A nanobody against a phage protein

The nanobody covers a surface of the target, a phage protein, made of helices and an adjoining loop. The helices present a mix of hydrophobic, polar and acidic side chains, while the loop offers lysines, hydrophobic residues and exposed backbone.

Target sequence: MQLTIKNKDLNTLYRVLDKIKITNMRANRGRAKLLAKVVDKINEYAKDETDLIDMYAAKDKDDKFVIDEHKNIKLADPAKLDELNDLLNELADEEIVIKGGEYSKRFIDFLNFLEECEDEFTSSEIILIDNILEQFEESKKGE

Starting nanobody: QVQLQESGGGLVQPGGSLRLSCAASGTGPLVGLLGWYRQAPGKERELVASIYSNGSTEYAESVEGRFTISRDNVKNTLYLQMNSLKPEDTAMYYCRDYFYASWGQGTQVTVSS

All structures and outcomes here are computed rather than measured, and real binding may differ. Residues are numbered sequentially along each chain, not by an antibody scheme. Each variant is built on, and compared with, the best design so far: the current lead.

F99I/A101E changes two residues in the binder's CDR3. Phe99 rests against the target's Ile53, Leu84 and Leu88, while Ala101 only grazes target Asn72. This variant is expected to be a much weaker binder, and it has no reliable modelled placement. Isoleucine may fill the hydrophobic patch poorly, or the new charge may be unwelcome; the pair cannot separate these effects.

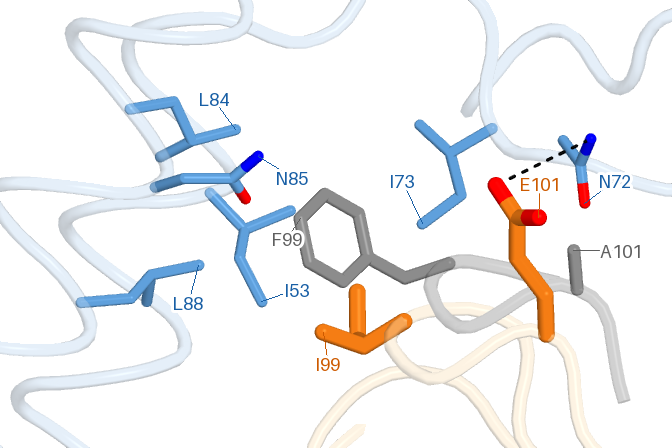
F99I/A101E near target Ile53, Asn72, Leu84 and Leu88, with old side chains gray, new ones orange and target residues blue. In every panel, a dashed line is a polar contact in that particular model; the text follows the consensus of the predictions, so the two can differ.

F99L alone replaces the same ring that lies on target Ile53, Leu84 and Leu88. Again a much weaker binder is expected, with no dependable binding geometry. Leucine is also hydrophobic, so the patch probably needs the size and flat shape of phenylalanine.

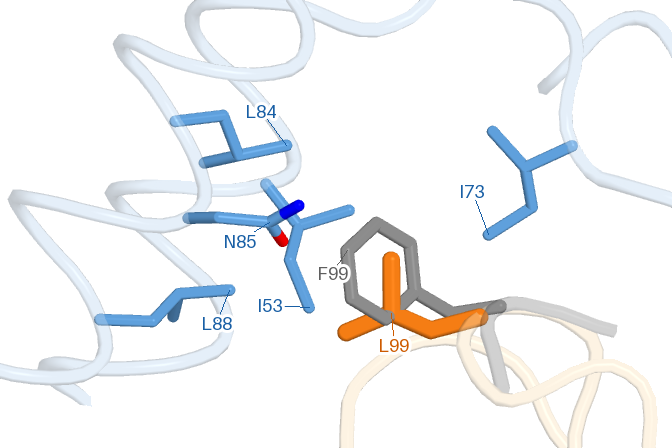
F99L beside target Ile53, Ile73, Leu84 and Leu88.

Y98S shrinks a CDR3 tyrosine that lies against target Ile67 and Ile73 and makes a backbone-to-backbone hydrogen bond with Ile73. The variant is expected to bind about as well as the current lead and is not kept. Serine retains the backbone pairing, touches target Asn72 and hydrogen-bonds to the backbone of Lys71, which may offset the loss of the ring.

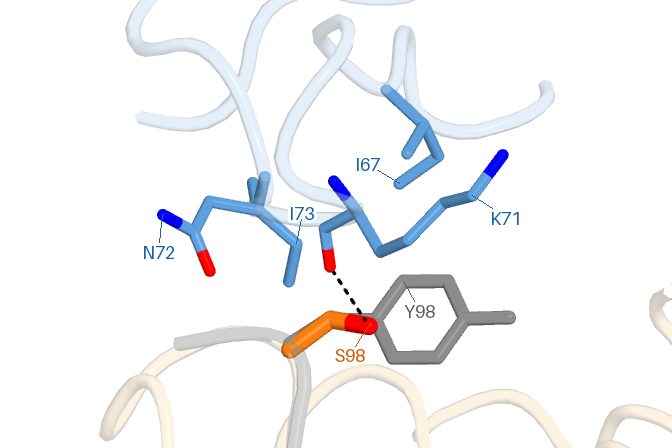
Y98S with target Ile67, Lys71, Asn72 and Ile73.

Y98E puts an acid in place of that tyrosine, next to target Ile67 and Ile73. The prediction is a weaker binder whose position on the target is uncertain. A carboxylate may be costly to bury beside isoleucines, even with target Lys71 nearby.

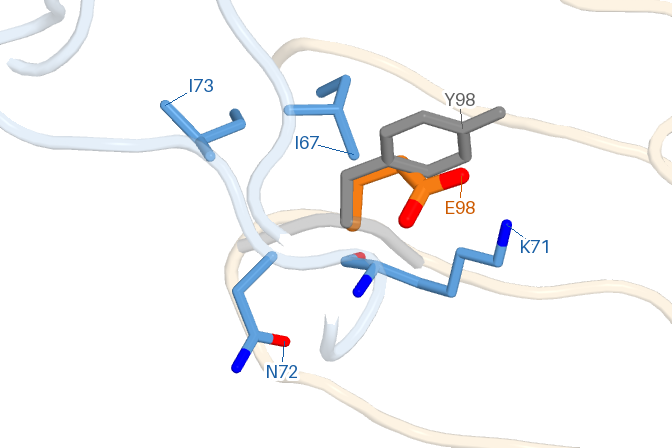
Y98E with target Ile67, Lys71, Asn72 and Ile73.

Y98R brings the opposite charge to the tyrosine's place against the two isoleucines. It is expected to be a much weaker binder, and no convincing complex emerges. With glutamate also disfavored, this spot seems unsuited to long, charged side chains of either sign.

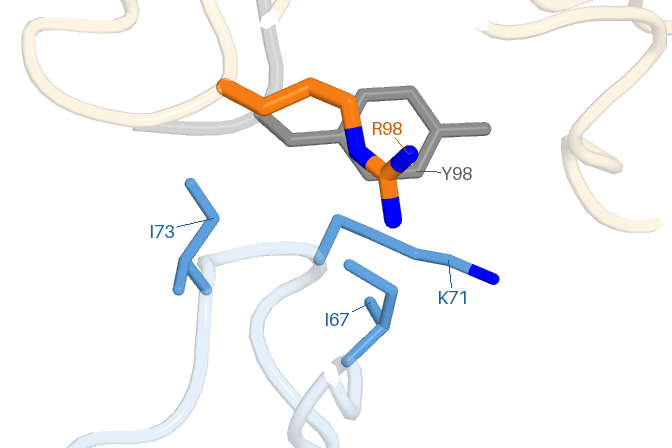
Y98R near target Ile67, Lys71 and Ile73.

Y98L/Y100R replaces both CDR3 tyrosines, the one on target Ile67 and Ile73 and the one that hydrogen-bonds to target Glu49. A weaker binder is expected, again without a trustworthy placement. Leucine could in principle suit the isoleucines and arginine the acid, but there are no contacts to show which mutation does the harm.

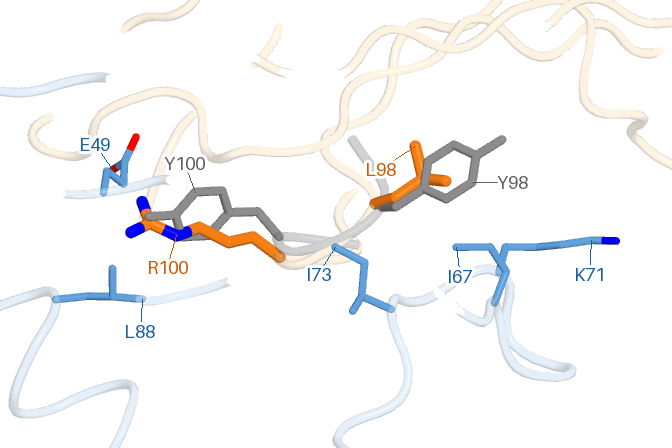
Y98L/Y100R among target Glu49, Ile67, Lys71, Ile73 and Leu88.

E58Y alters a CDR2 glutamate that leans on target Lys64 and forms a salt bridge with it. This variant is expected to be a weaker binder, and its docking is unresolved. A neutral tyrosine cannot supply the charge pairing, which is the likely cost.

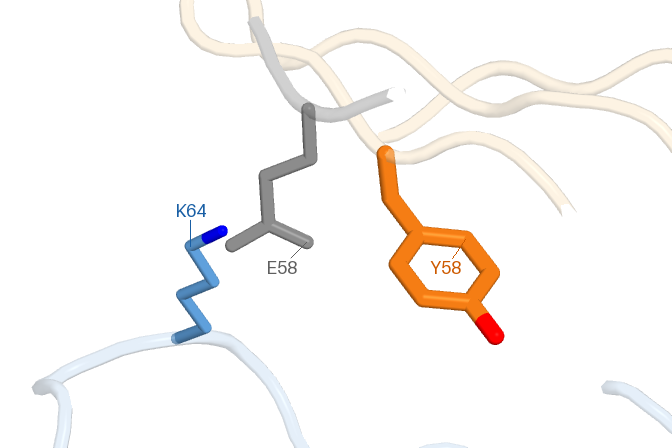
E58Y next to target Lys64.

R96G removes a CDR3 side chain that lies along target Lys71 and hydrogen-bonds to Asn72 and to the backbone of His70 and Lys71. The expected result is a much weaker binder with no settled position. Glycine cannot reach the target loop and may also loosen CDR3.

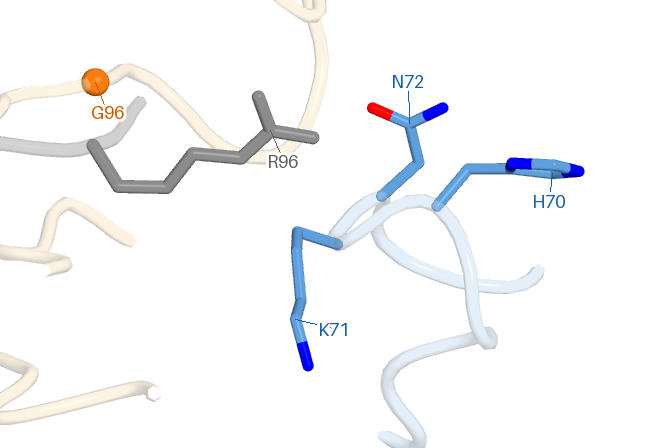
R96G facing target His70, Lys71 and Asn72.

R96Q offers a neutral amide where the arginine holds target His70, Lys71 and Asn72. It too is expected to be a weaker binder, and the complex stays uncertain. Glutamine can donate hydrogen bonds, so the missing ingredient is probably reach, positive charge or both. The starting design remains the current lead.

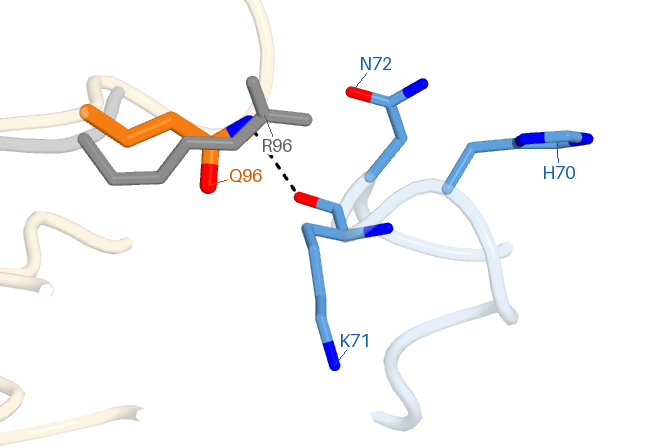
R96Q facing target His70, Lys71 and Asn72.

P29L changes a CDR1 proline that sits against target Tyr45. This variant is expected to be a much stronger binder and becomes the current lead. Leu29 contacts Tyr45 and Ala46 and makes a backbone hydrogen bond to target Glu49. Unlike proline, leucine has a backbone NH to donate, which together with broader packing may explain the gain. Elsewhere, binder Asn73 gains contact with Ala46, while binder Tyr52 and Ser53 lose their packing against target Phe65 and Thr50, respectively.

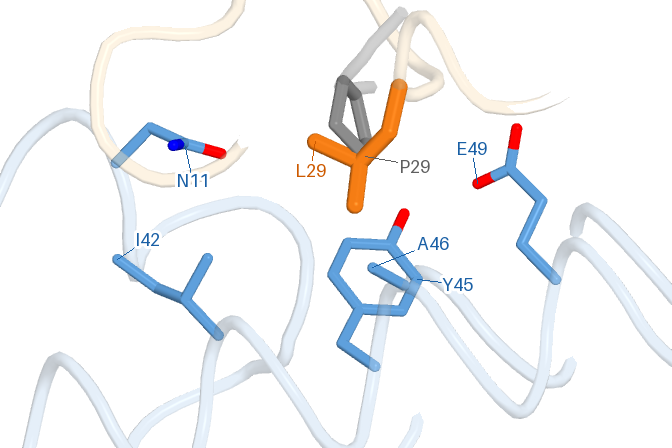
P29L with target Asn11, Ile42, Tyr45, Ala46 and Glu49.

L29I/Y100F swaps the leucine on target Tyr45, Ala46 and Glu49 for its isomer and removes the tyrosine hydroxyl that bonds to Glu49. Together they are expected to give a much weaker binder. Ile29 keeps the leucine's contacts, whereas Phe100 finds no consistent partner. That points toward the lost hydroxyl, although isoleucine's different branching could also contribute.

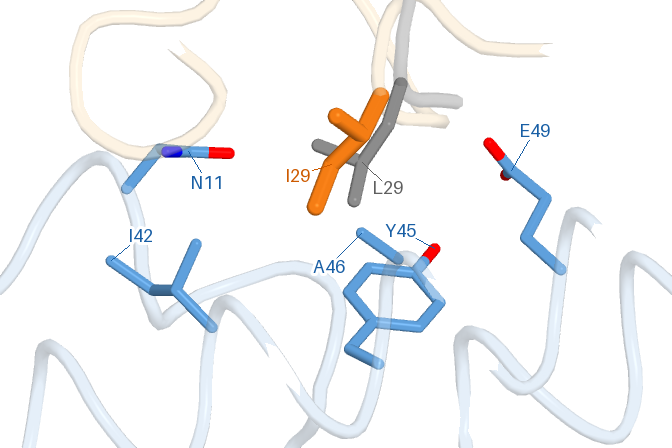
The L29I mutation with target Asn11, Ile42, Tyr45, Ala46 and Glu49.

Y52H puts a smaller ring in CDR2, where the tyrosine now rests on target Lys64. Expected binding is essentially unchanged, so the current lead stands. His52 touches both Lys64 and Phe65, and binder Leu29 adds packing against Glu49. Either ring appears to fit, and the extra contacts bring no clear benefit.

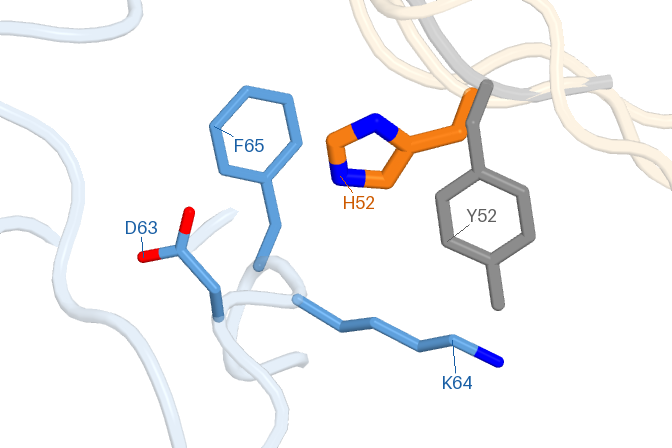
Y52H beside target Asp63, Lys64 and Phe65.

Y98S returns, now alongside Leu29, where the tyrosine touches target Ile67, Lys71 and Ile73 and pairs with the backbone of Ile73. This time a stronger binder is expected, and the variant becomes the current lead. Serine keeps that pairing and again bonds to the backbone of Lys71. Binder Ser53 gains a hydrogen bond to target Asp54, while binder Leu33 and Trp103 lose contact with Ile67 and Lys71, respectively. The small side chain may let the nanobody settle differently, and its earlier neutral result suggests that the benefit depends on Leu29.

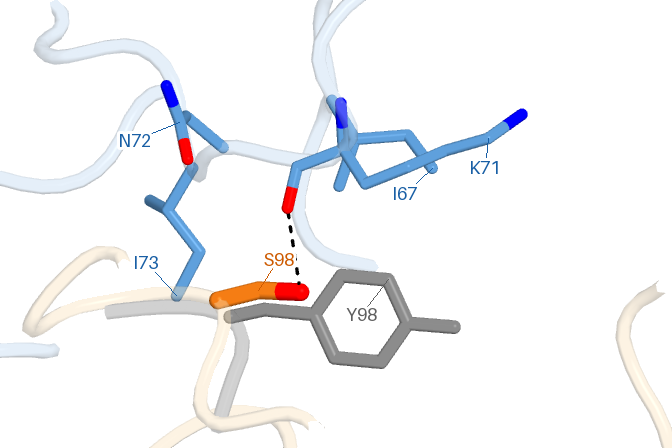
Y98S with target Ile67, Lys71, Asn72 and Ile73.

L33Y enlarges a CDR1 leucine that nestles against target Phe65 and Ile73. The variant is expected to be a weaker binder. Tyr33 keeps both contacts and also reaches Ile67, but the bond between binder Ser53 and target Asp54 disappears. The bulkier ring may nudge the neighboring CDR2 out of place.

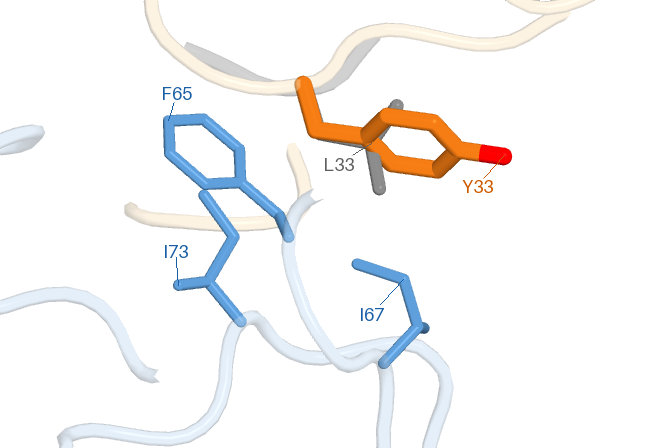
L33Y against target Phe65, Ile67 and Ile73.

Y52H/R96K changes the tyrosine on target Lys64 and the arginine that holds target His70, Lys71 and Asn72. The pair is expected to make a stronger binder and is carried forward. His52 touches Lys64 and Phe65 and hydrogen-bonds to the backbone of Phe65. Lys96 gives up the arginine's backbone bonds but still lies along Lys71 and bonds to Asn72, and binder Ser98 gains packing against Ile73. Lysine preserves the length and charge that glycine and glutamine lack, which may be why it is accepted. Neither mutation is tested alone on this lead, so the credit is shared.

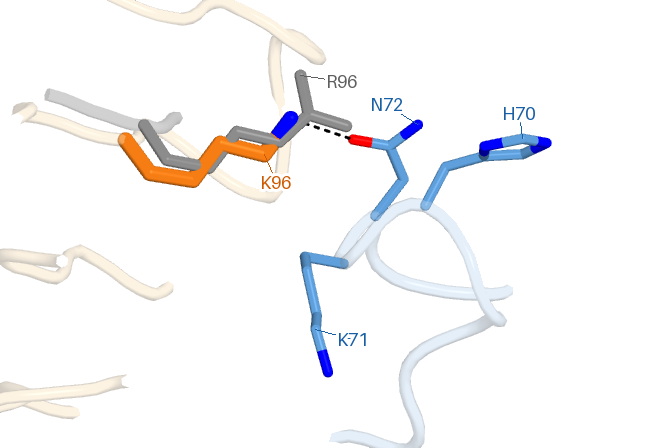
The R96K mutation facing target His70, Lys71 and Asn72.

The best design overall is P29L/Y52H/R96K/Y98S. It is expected to be a much stronger binder than the starting nanobody, and its interface is modelled with confidence.

Final nanobody: QVQLQESGGGLVQPGGSLRLSCAASGTGLLVGLLGWYRQAPGKERELVASIHSNGSTEYAESVEGRFTISRDNVKNTLYLQMNSLKPEDTAMYYCKDSFYASWGQGTQVTVSS

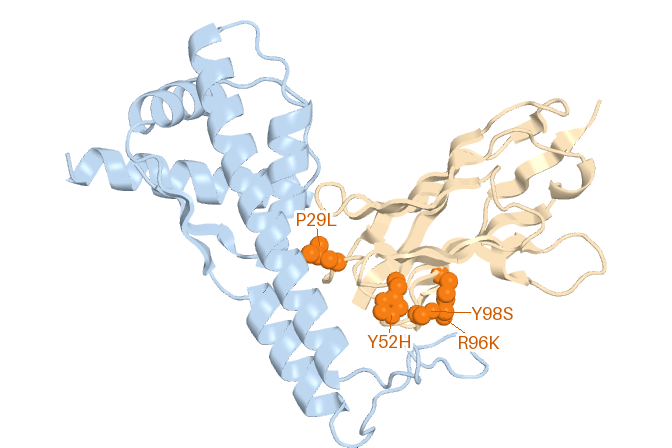
The whole final complex, with the target pale blue, the binder pale orange and side chains that differ from the start as orange spheres.

On the target's helices, the predictions favor phenylalanine at binder position 99 to cover Ile53, Leu84 and Leu88, and leucine at 29 to lie on Tyr45 and Ala46 while its backbone bonds to Glu49. Binder Tyr100 also bonds to Glu49 and seems worth keeping, though it is only ever changed in pairs. The binder's framework residues Asn73 and Val74 add contacts around target Asn11 and Tyr14 but are untested.

Along the target's loop, the predictions favor a long, positive side chain at binder position 96 for Lys71 and Asn72, and an acid at 58 for Lys64. They prefer a small serine at 98 once Leu29 is present, leucine at 33 against Phe65, and histidine at 52 in the company of Lys96. They argue against an aliphatic residue at 99, a charge at 98, a short or neutral residue at 96, and tyrosine at 33 or 58.